# A nanobody against a VapC toxin

The nanobody covered a largely helical face of a VapC toxin from a hydrothermal vent metagenome, where nonpolar side chains lay between lysines and beside a polar loop. Everything said here about structures and binding came from computational prediction rather than measurement.

Target sequence: MNDVVMLDTNICSYIMRGASQSLKSHLMNARQDSLCISSIVLAEIEYGVAKSPKHQQAVNAFLKMVNIAEFDYSAAKHYGEIRHLLTAQGNIIGSNDLLIAAHSRSYGAVLVTNSMKKFARVPGLQLENWVEPKFIS

Starting nanobody: QVQLQESGGGLVQAGGSLRLSCVASGRNVDEAKNVWFRQAPGKERKFVAAIILLFTEYAESVKGRFTISRDNAKNTVHLQMNSLKPEDTAVYYCHSVELKKNEEYWGKGTQVTVSS

Predicted starting complex, target first:
């Protein structure tokens, strides 16, 4: 395994609902990369459970399949750099999204998201969209 | 020590049914992608069916006839095989891939023989 694949919150939601043929194809054809989420993504998932406790069982099943990466010192350094840059350019993204992007970049990970336009504002962030393929193979 | 043990194979007439089971020890089936493969004599091992979370996938040749399922309480993966054909004759292997550690394991296989 050479790459960490980090999932944003919306992708996690698609997985837990069993939605998207493209996502199914990626999971079934896995390159044997580690599936991972930031502790920031975990926090967003737990907020969803707090709002709708009926989702707890699906969340528990999902969390058995992924590693949780704790937001650490290296991620915080990337966050500061990215926040400063995007603010100066008038291109800021949402605060949790910024933390997630910083965390993924600090890992050198591919961030899997269906919000490609938003995250493309972050320099040096590798992106893939497992929900809507962009290219015909 | 992780082990996968298949059972439920045997001899059956065409049109019949079998239910294969793969019991896991040393790991939990709900933490992995679970796959059935089969290998006919003199042929390469071929994909049959897979299950991960709510997603399942089947080889085209078995769609509508085979069903993969997971019983977490018994730590077992099943393959229900209906409308069996002589071409389904093979050794069936249970395969498990733990995505957190990218570790994979194989069972020893169970023989399925479908007679005319």
């Amino acid at each position: 395994m050479n790459d960490v694949v980090m999932l944003d919150t919306n992708i996690c939601s698609y997985i837990m609902r069993g939605a998207s043929q493209s996502l199914k194809s990626h999971l079934m054809n896995a390159r044997q990369d580690s599936l991972c989420i930031s502790s920031i993504v975990l926090a967003e998932i737990e907020y969803g459970v707090a709002k709708s406790p009926k989702h707890q069982q699906a969340v528990n099943a999902f969390l058995k399949m992924v590693n949780i990466a704790e937001f650490d010192y290296s991620a915080a350094k990337h966050y500061g750099e990215i926040r400063h840059l995007l603010t100066a350019q008038g291109n800021i993204i949402g605060s949790n999204d910024l933390l997630i992007a910083a965390h993924s970049r600090s890992y050198g990970a591919v961030l899997v998201t269906n919000s490609m336009k938003k995250f493309a504002r972050v320099p040096g962030l590798q992106l893939e969209n497992w929900v809507e393929p962009k290219f015909i193979s | 020590q992780v082990q996968l043990q298949e059972s439920g194979g045997g001899l059956v007439q065409a049109g019949g049914s079998l239910r294969l089971s793969c019991v896991a020890s040393g790991r939990n089936v709900d933490e992995a992608k679970n796959v059935w493969f089969r290998q006919a004599p003199g042929k390469e091992r071929k994909f049959v069916a897979a299950i991960i979370l709510l997603f399942t996938e089947y080889a085209e040749s078995v769609k509508g006839r085979f069903t993969i399922s997971r019983d977490n309480a018994k730590n077992t993966v099943h393959l229900q095989m209906n409308s069996l054909k002589p071409e389904d004759t093979a050794v069936y292997y249970c395969h498990s891939v733990e995505l957190k550690k990218n570790e994979e394991y194989w069972g020893k296989g169970t023989q399925v023989t479908v007679s005319s």

Numbering ran sequentially along each chain, without an antibody scheme. Initially, the binder's CDR2 lay over target I15, L27, M28, A61, F62 and M65, CDR1 reached target M28 and K64, and CDR3 met target Q32 and K64 through N67. Each variant was built from and compared with the reference, the best design so far. All substitutions were in the binder.

## Around target K24, Q32 and K64

The variant combining F55K and T56K in CDR2 with L99E in CDR3 greatly underperformed the starting design in silico, yielding no reliable complex. Binder F55 had rested against target I15, G18, A19, L23, K24 and L27, T56 had hydrogen-bonded through its backbone to target K24, and L99 had only grazed the surface. New lysines near a target lysine and a nonpolar patch may have been unfavorable, but the substitutions could not be separated.

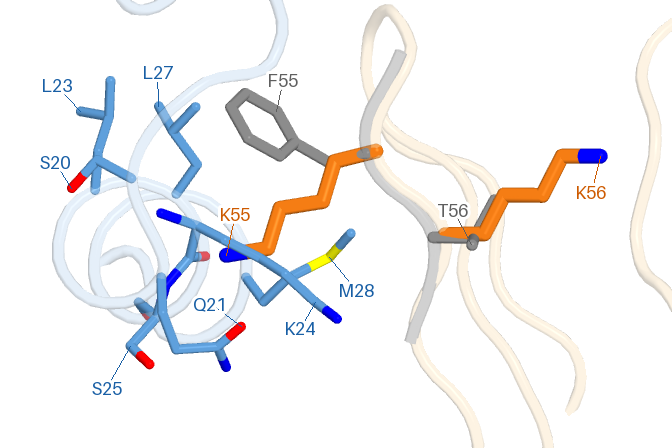
F55K and T56K laid onto the earlier pose near target L23, K24 and L27, with old side chains gray, new ones orange and target residues blue. These views use one predicted model apiece and draw its polar contacts as dashes; only those that persist from model to model count as bonds in the text.

E31D in CDR1 performed on a par with the reference in silico. Binder E31 had leaned against target K64, and the shorter aspartate formed a salt bridge with it. Neighboring binder D30 lost its packing against that lysine, so the gain may have been offset. The starting design remained the reference.

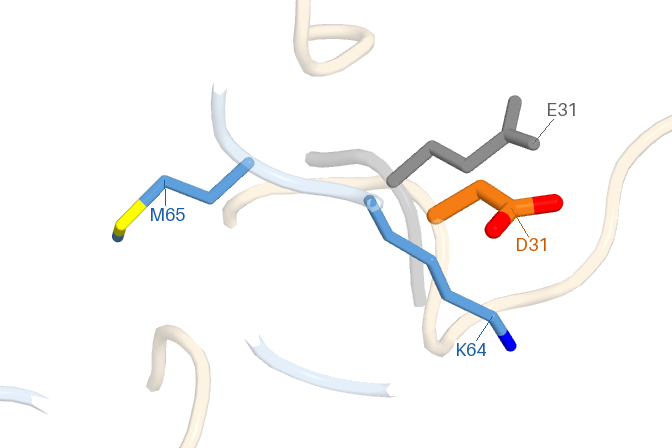
E31D beside target K64 and M65.

With E98Q in CDR3, the variant outperformed the reference in silico and replaced it. The glutamate had made no persistent contact, and the glutamine merely brushed target Q32. Elsewhere, binder A50 gained packing against target M28, and L99 against target Q32 and K64. Removing the charge may have helped the loop settle, although direct contacts at this position explained little.

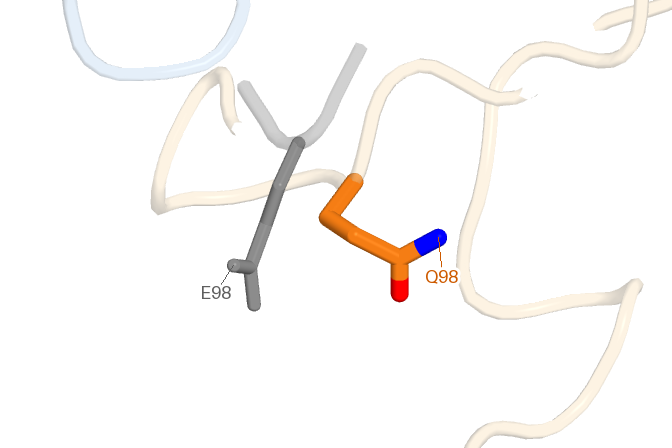
E98Q, with no target residue close enough to be drawn.

K33Y, L54E and K100T, one in each CDR, together underperformed by a wide margin in silico, and no dependable pose emerged. Binder K33 had hydrogen-bonded to the backbone of target M28, and L54 had touched target G18. Binder K100 had lain along target K64, V66 and N67, with hydrogen bonds to Q32, L63 and N67. Threonine probably lacked that reach, though any of the three could have been responsible.

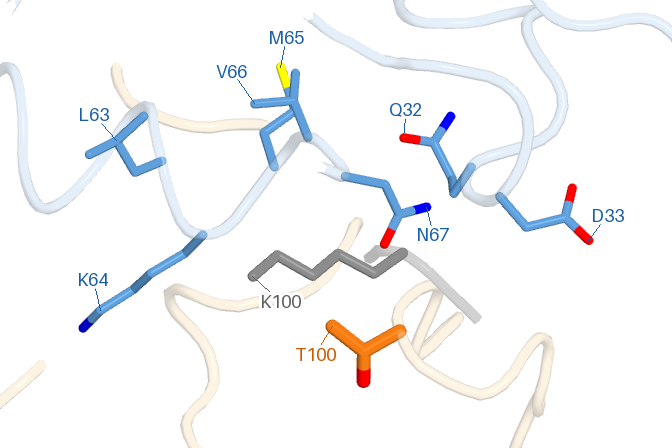
K100T laid onto the earlier pose near target Q32, K64, V66 and N67.

## The helical patch and its polar rim

F55T alone underperformed the E98Q reference in silico. The phenyl ring had covered target I15, G18, L23, K24 and L27, whereas threonine reached only K24 and M28. Binder L54 also lost target G18. A small, polar side chain apparently left too much of this patch uncovered.

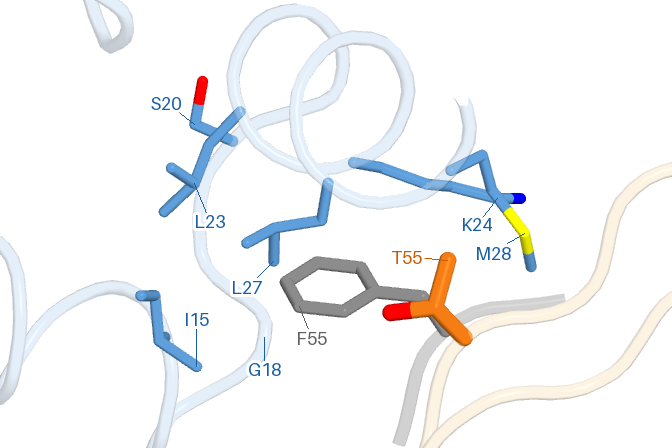
F55T among target I15, L23, K24, L27 and M28.

The combination of T56S, K100R and N102D underperformed in silico. Serine kept the backbone hydrogen bond to target K24, and arginine preserved much of the lysine's packing. Binder N102 had contacted target R31, Q32 and D33 and hydrogen-bonded to the Q32 backbone. Aspartate lost that bond and placed a negative charge beside target D33, making repulsion a plausible but untested explanation.

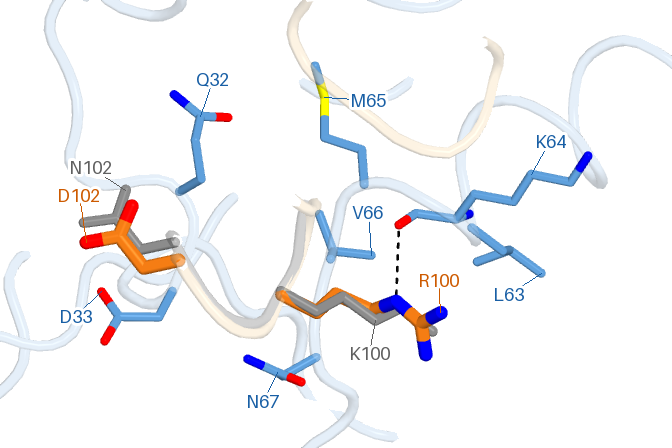
K100R and N102D near target Q32, D33, K64 and N67.

Combining K33E, F55D and K100R gave a variant that underperformed severely in silico, with no credible binding mode. Glutamate could not donate the hydrogen bond that binder K33 had made to the backbone of target M28, and aspartate brought charge to the ring's position beside target I15 and L27. Either could have been costly, and the arginine's share was unknown.

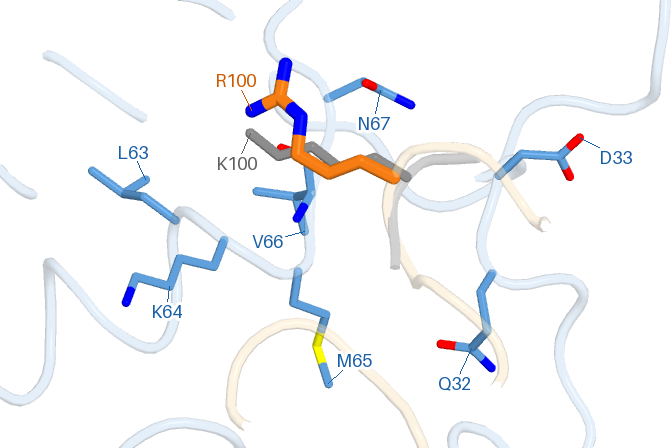
K100R laid onto the earlier pose beside target Q32 and K64 through N67.

F55M left performance essentially unchanged in silico and was not kept. Methionine retained target K24 and L27 but gave up the ring's contacts with I15, G18 and L23. Set beside threonine, this suggested that a long nonpolar side chain could suffice without being aromatic.

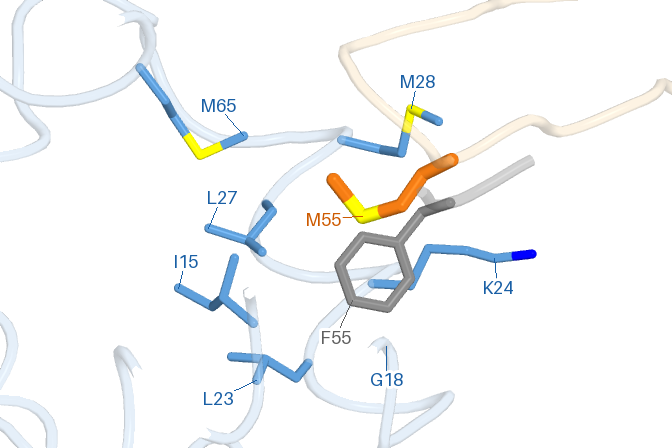
F55M near target I15, K24 and L27.

A50Y and I52W in CDR2, with V97T in CDR3, substantially underperformed in silico and could not be placed reliably on the target. Binder A50 and I52 had both sat against target M28, I52 also against M65, and V97 against target Q32. Two large rings may have crowded the methionines, although the more polar threonine could also have contributed.

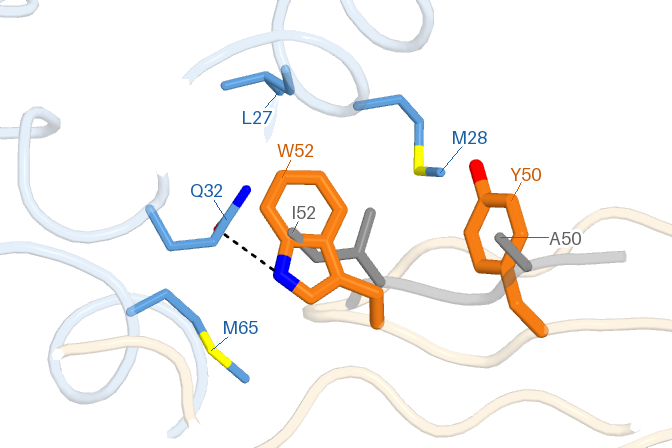
I52W and A50Y near target L27, M28, Q32 and M65.

The F55Y variant roughly matched the reference in silico, so the E98Q design stayed. Tyrosine kept the ring's contacts with target I15, G18, K24 and L27, dropped L23 and added a hydrogen bond to the I15 backbone. Binder A50 and L54 lost their packing. The hydroxyl seemed tolerated, without a net benefit.

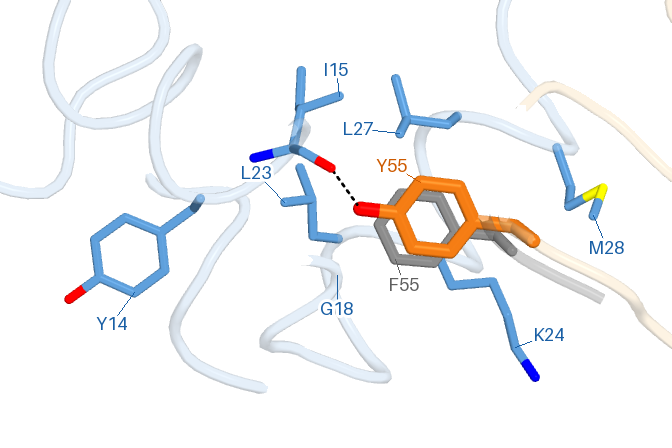
F55Y near target I15, G18, K24 and L27.

## Target M28, M65 and the flanking charges

I51L, I52Y and N102S together underperformed in silico. Binder position 51 went from grazing target M28 to no lasting contact. Tyrosine kept I52's contacts with target M28 and M65, added L27 and hydrogen-bonded to Q32. Serine bonded to target Q32 and D33 but lost R31. The new bonds may not have compensated for packing lost by binder A50, L54 and F55.

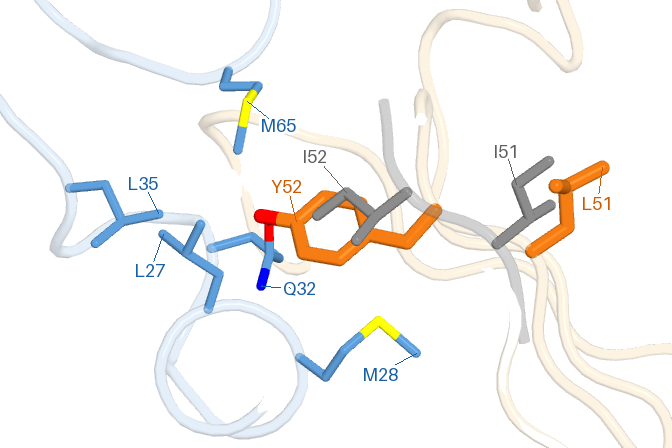
I52Y and I51L near target L27, M28, Q32 and M65.

A variant carrying E31I, E57M and N102G fell far short in silico, underperforming without a trustworthy pose. Binder E31 had touched target K64, E57 had formed a salt bridge with target K24, and N102 had lain against target R31 through D33. Removing two acids that faced lysines probably weakened charge complementarity, while glycine may have loosened CDR3.

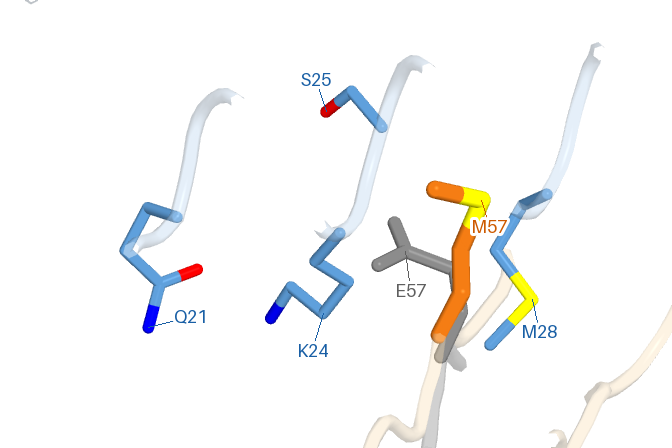
E57M near target Q21, K24 and M28.

D30S, L53K and F55L underperformed heavily in silico, leaving the binding mode unresolved. Serine could not reproduce binder D30's salt bridge with target K64. Lysine introduced charge where L53 had nestled against target I15, A61 and M65, and leucine offered less surface than F55. Because methionine had been tolerated at position 55, the charge changes seemed likelier causes.

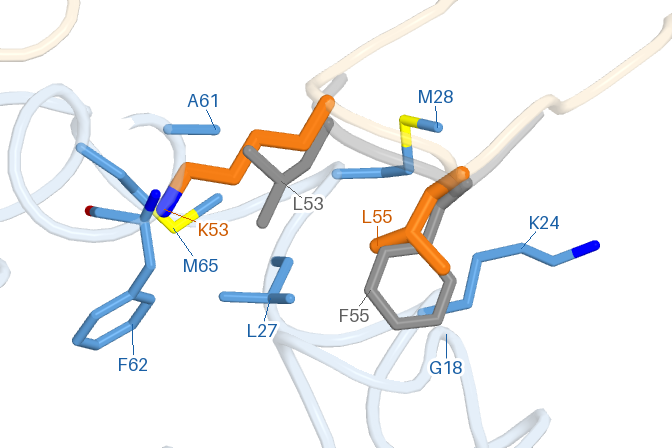
F55L and L53K laid onto the earlier pose near target L27, A61, F62 and M65.

## The CDR2 tip and the CDR3 edge

L53P, F55H and E57D, all in CDR2, outperformed the E98Q design in silico and became the reference. Proline kept target A61 and M65 but lost I15. Histidine contacted target I15, A19 and K24 and hydrogen-bonded to the I15 backbone. Aspartate traded the salt bridge with target K24 for a hydrogen bond to Q21. Binder L54 shifted from target G18 onto M16, A61 and F62, suggesting a useful rearrangement that no single substitution could be credited with.

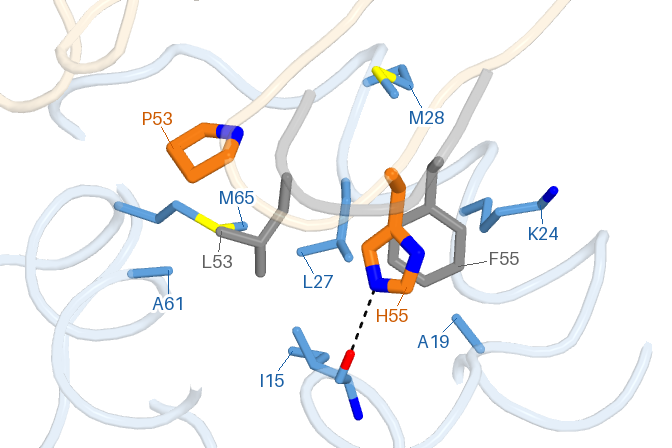
F55H and L53P near target I15, A19, K24, A61 and M65.

With L54G, T56I and K100R, the variant underperformed this reference by a large margin in silico. Glycine lost all of the leucine's packing against target M16, A61, F62 and M65. Isoleucine gained a backbone hydrogen bond to target K24, and arginine largely kept the lysine's contacts. Binder P53 also lost target M65, and D57 its bond to target Q21. The vacated nonpolar surface offered the simplest, though unconfirmed, explanation.

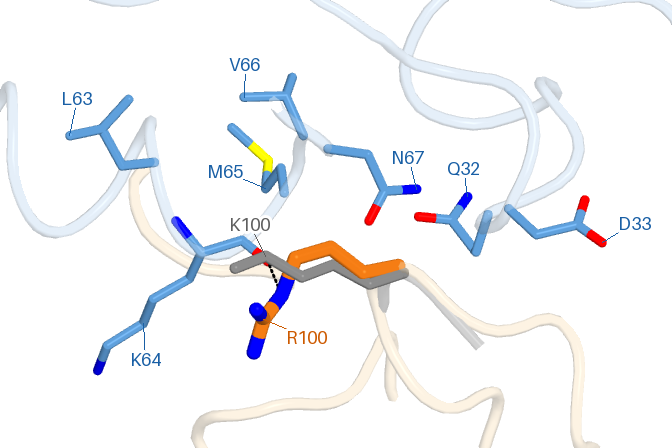
K100R beside target Q32 and K64 through N67.

P53L and H55F, which restored the starting residues, together with L99F outperformed the reference in silico and were carried forward. Leucine added target F62 to the proline's contacts. Phenylalanine at position 55 gave up the histidine's hydrogen bond but added target G18, L23 and L27. Binder F99 kept target K64 and M65 while losing Q32, and L54 left target M16, A61 and F62. Broader nonpolar coverage by positions 53 and 55 may have helped, but the role of F99 was not isolated.

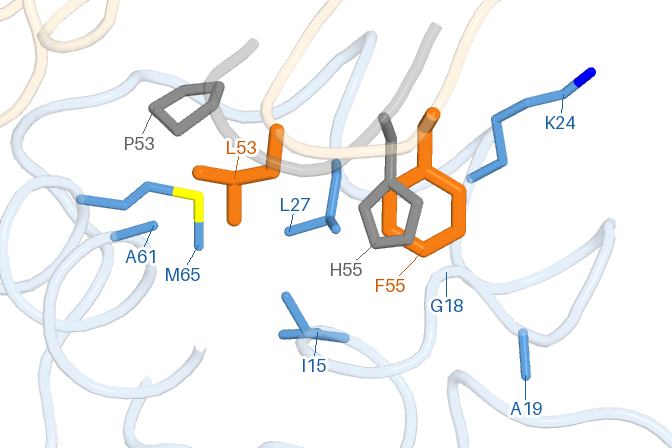
H55F and P53L near target I15, K24, L27, A61 and M65.

V97L, K100L and N102V in CDR3 underperformed sharply in silico. Position 97 still touched target Q32 and position 100 still lay along target K64 through N67, while position 102 lost target R31. The hydrogen bonds from binder K100 and N102 to the target Q32 backbone both disappeared, suggesting that nonpolar packing alone served this loop poorly.

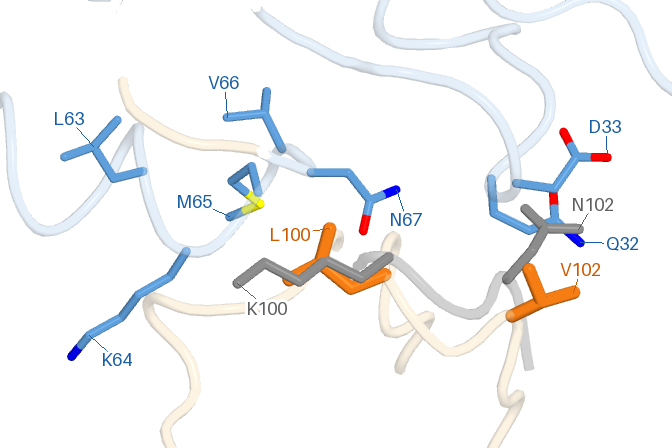
K100L and N102V near target Q32, D33, K64 and N67.

## The interface as a whole

The best design carried E57D, E98Q and L99F. It far outperformed the starting nanobody in silico, with a confidently predicted interface. Only E98Q had been tested alone.

Final nanobody: QVQLQESGGGLVQAGGSLRLSCVASGRNVDEAKNVWFRQAPGKERKFVAAIILLFTDYAESVKGRFTISRDNAKNTVHLQMNSLKPEDTAVYYCHSVQFKKNEEYWGKGTQVTVSS

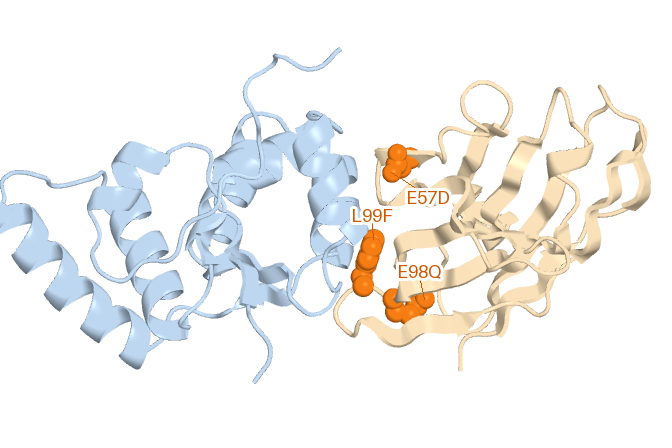
The final complex, with the target pale blue, the binder pale orange and side chains that differ from the start as orange spheres.

The predictions favored a nonpolar CDR2 center: binder A50 and I52 against target M28, L53 against target A61, F62 and M65, and a large, uncharged residue at position 55 over the patch around target I15 and L27. Methionine and tyrosine served about as well as phenylalanine there, while threonine did not. Around this center, the favored design paired binder D30 and D57 with target K64 and K24, and binder K33 with the target M28 backbone. In CDR3, it had neutral Q98, F99 against target K64 and M65, and K100 and N102 hydrogen-bonding to the target Q32 backbone.

The predictions argued against charge at binder positions 53 to 55, large rings at 50 and 52, glycine at 54, an acid at 102 beside target D33, and replacing K100 or N102. Those cautions came from combined substitutions and remained tentative for any single position.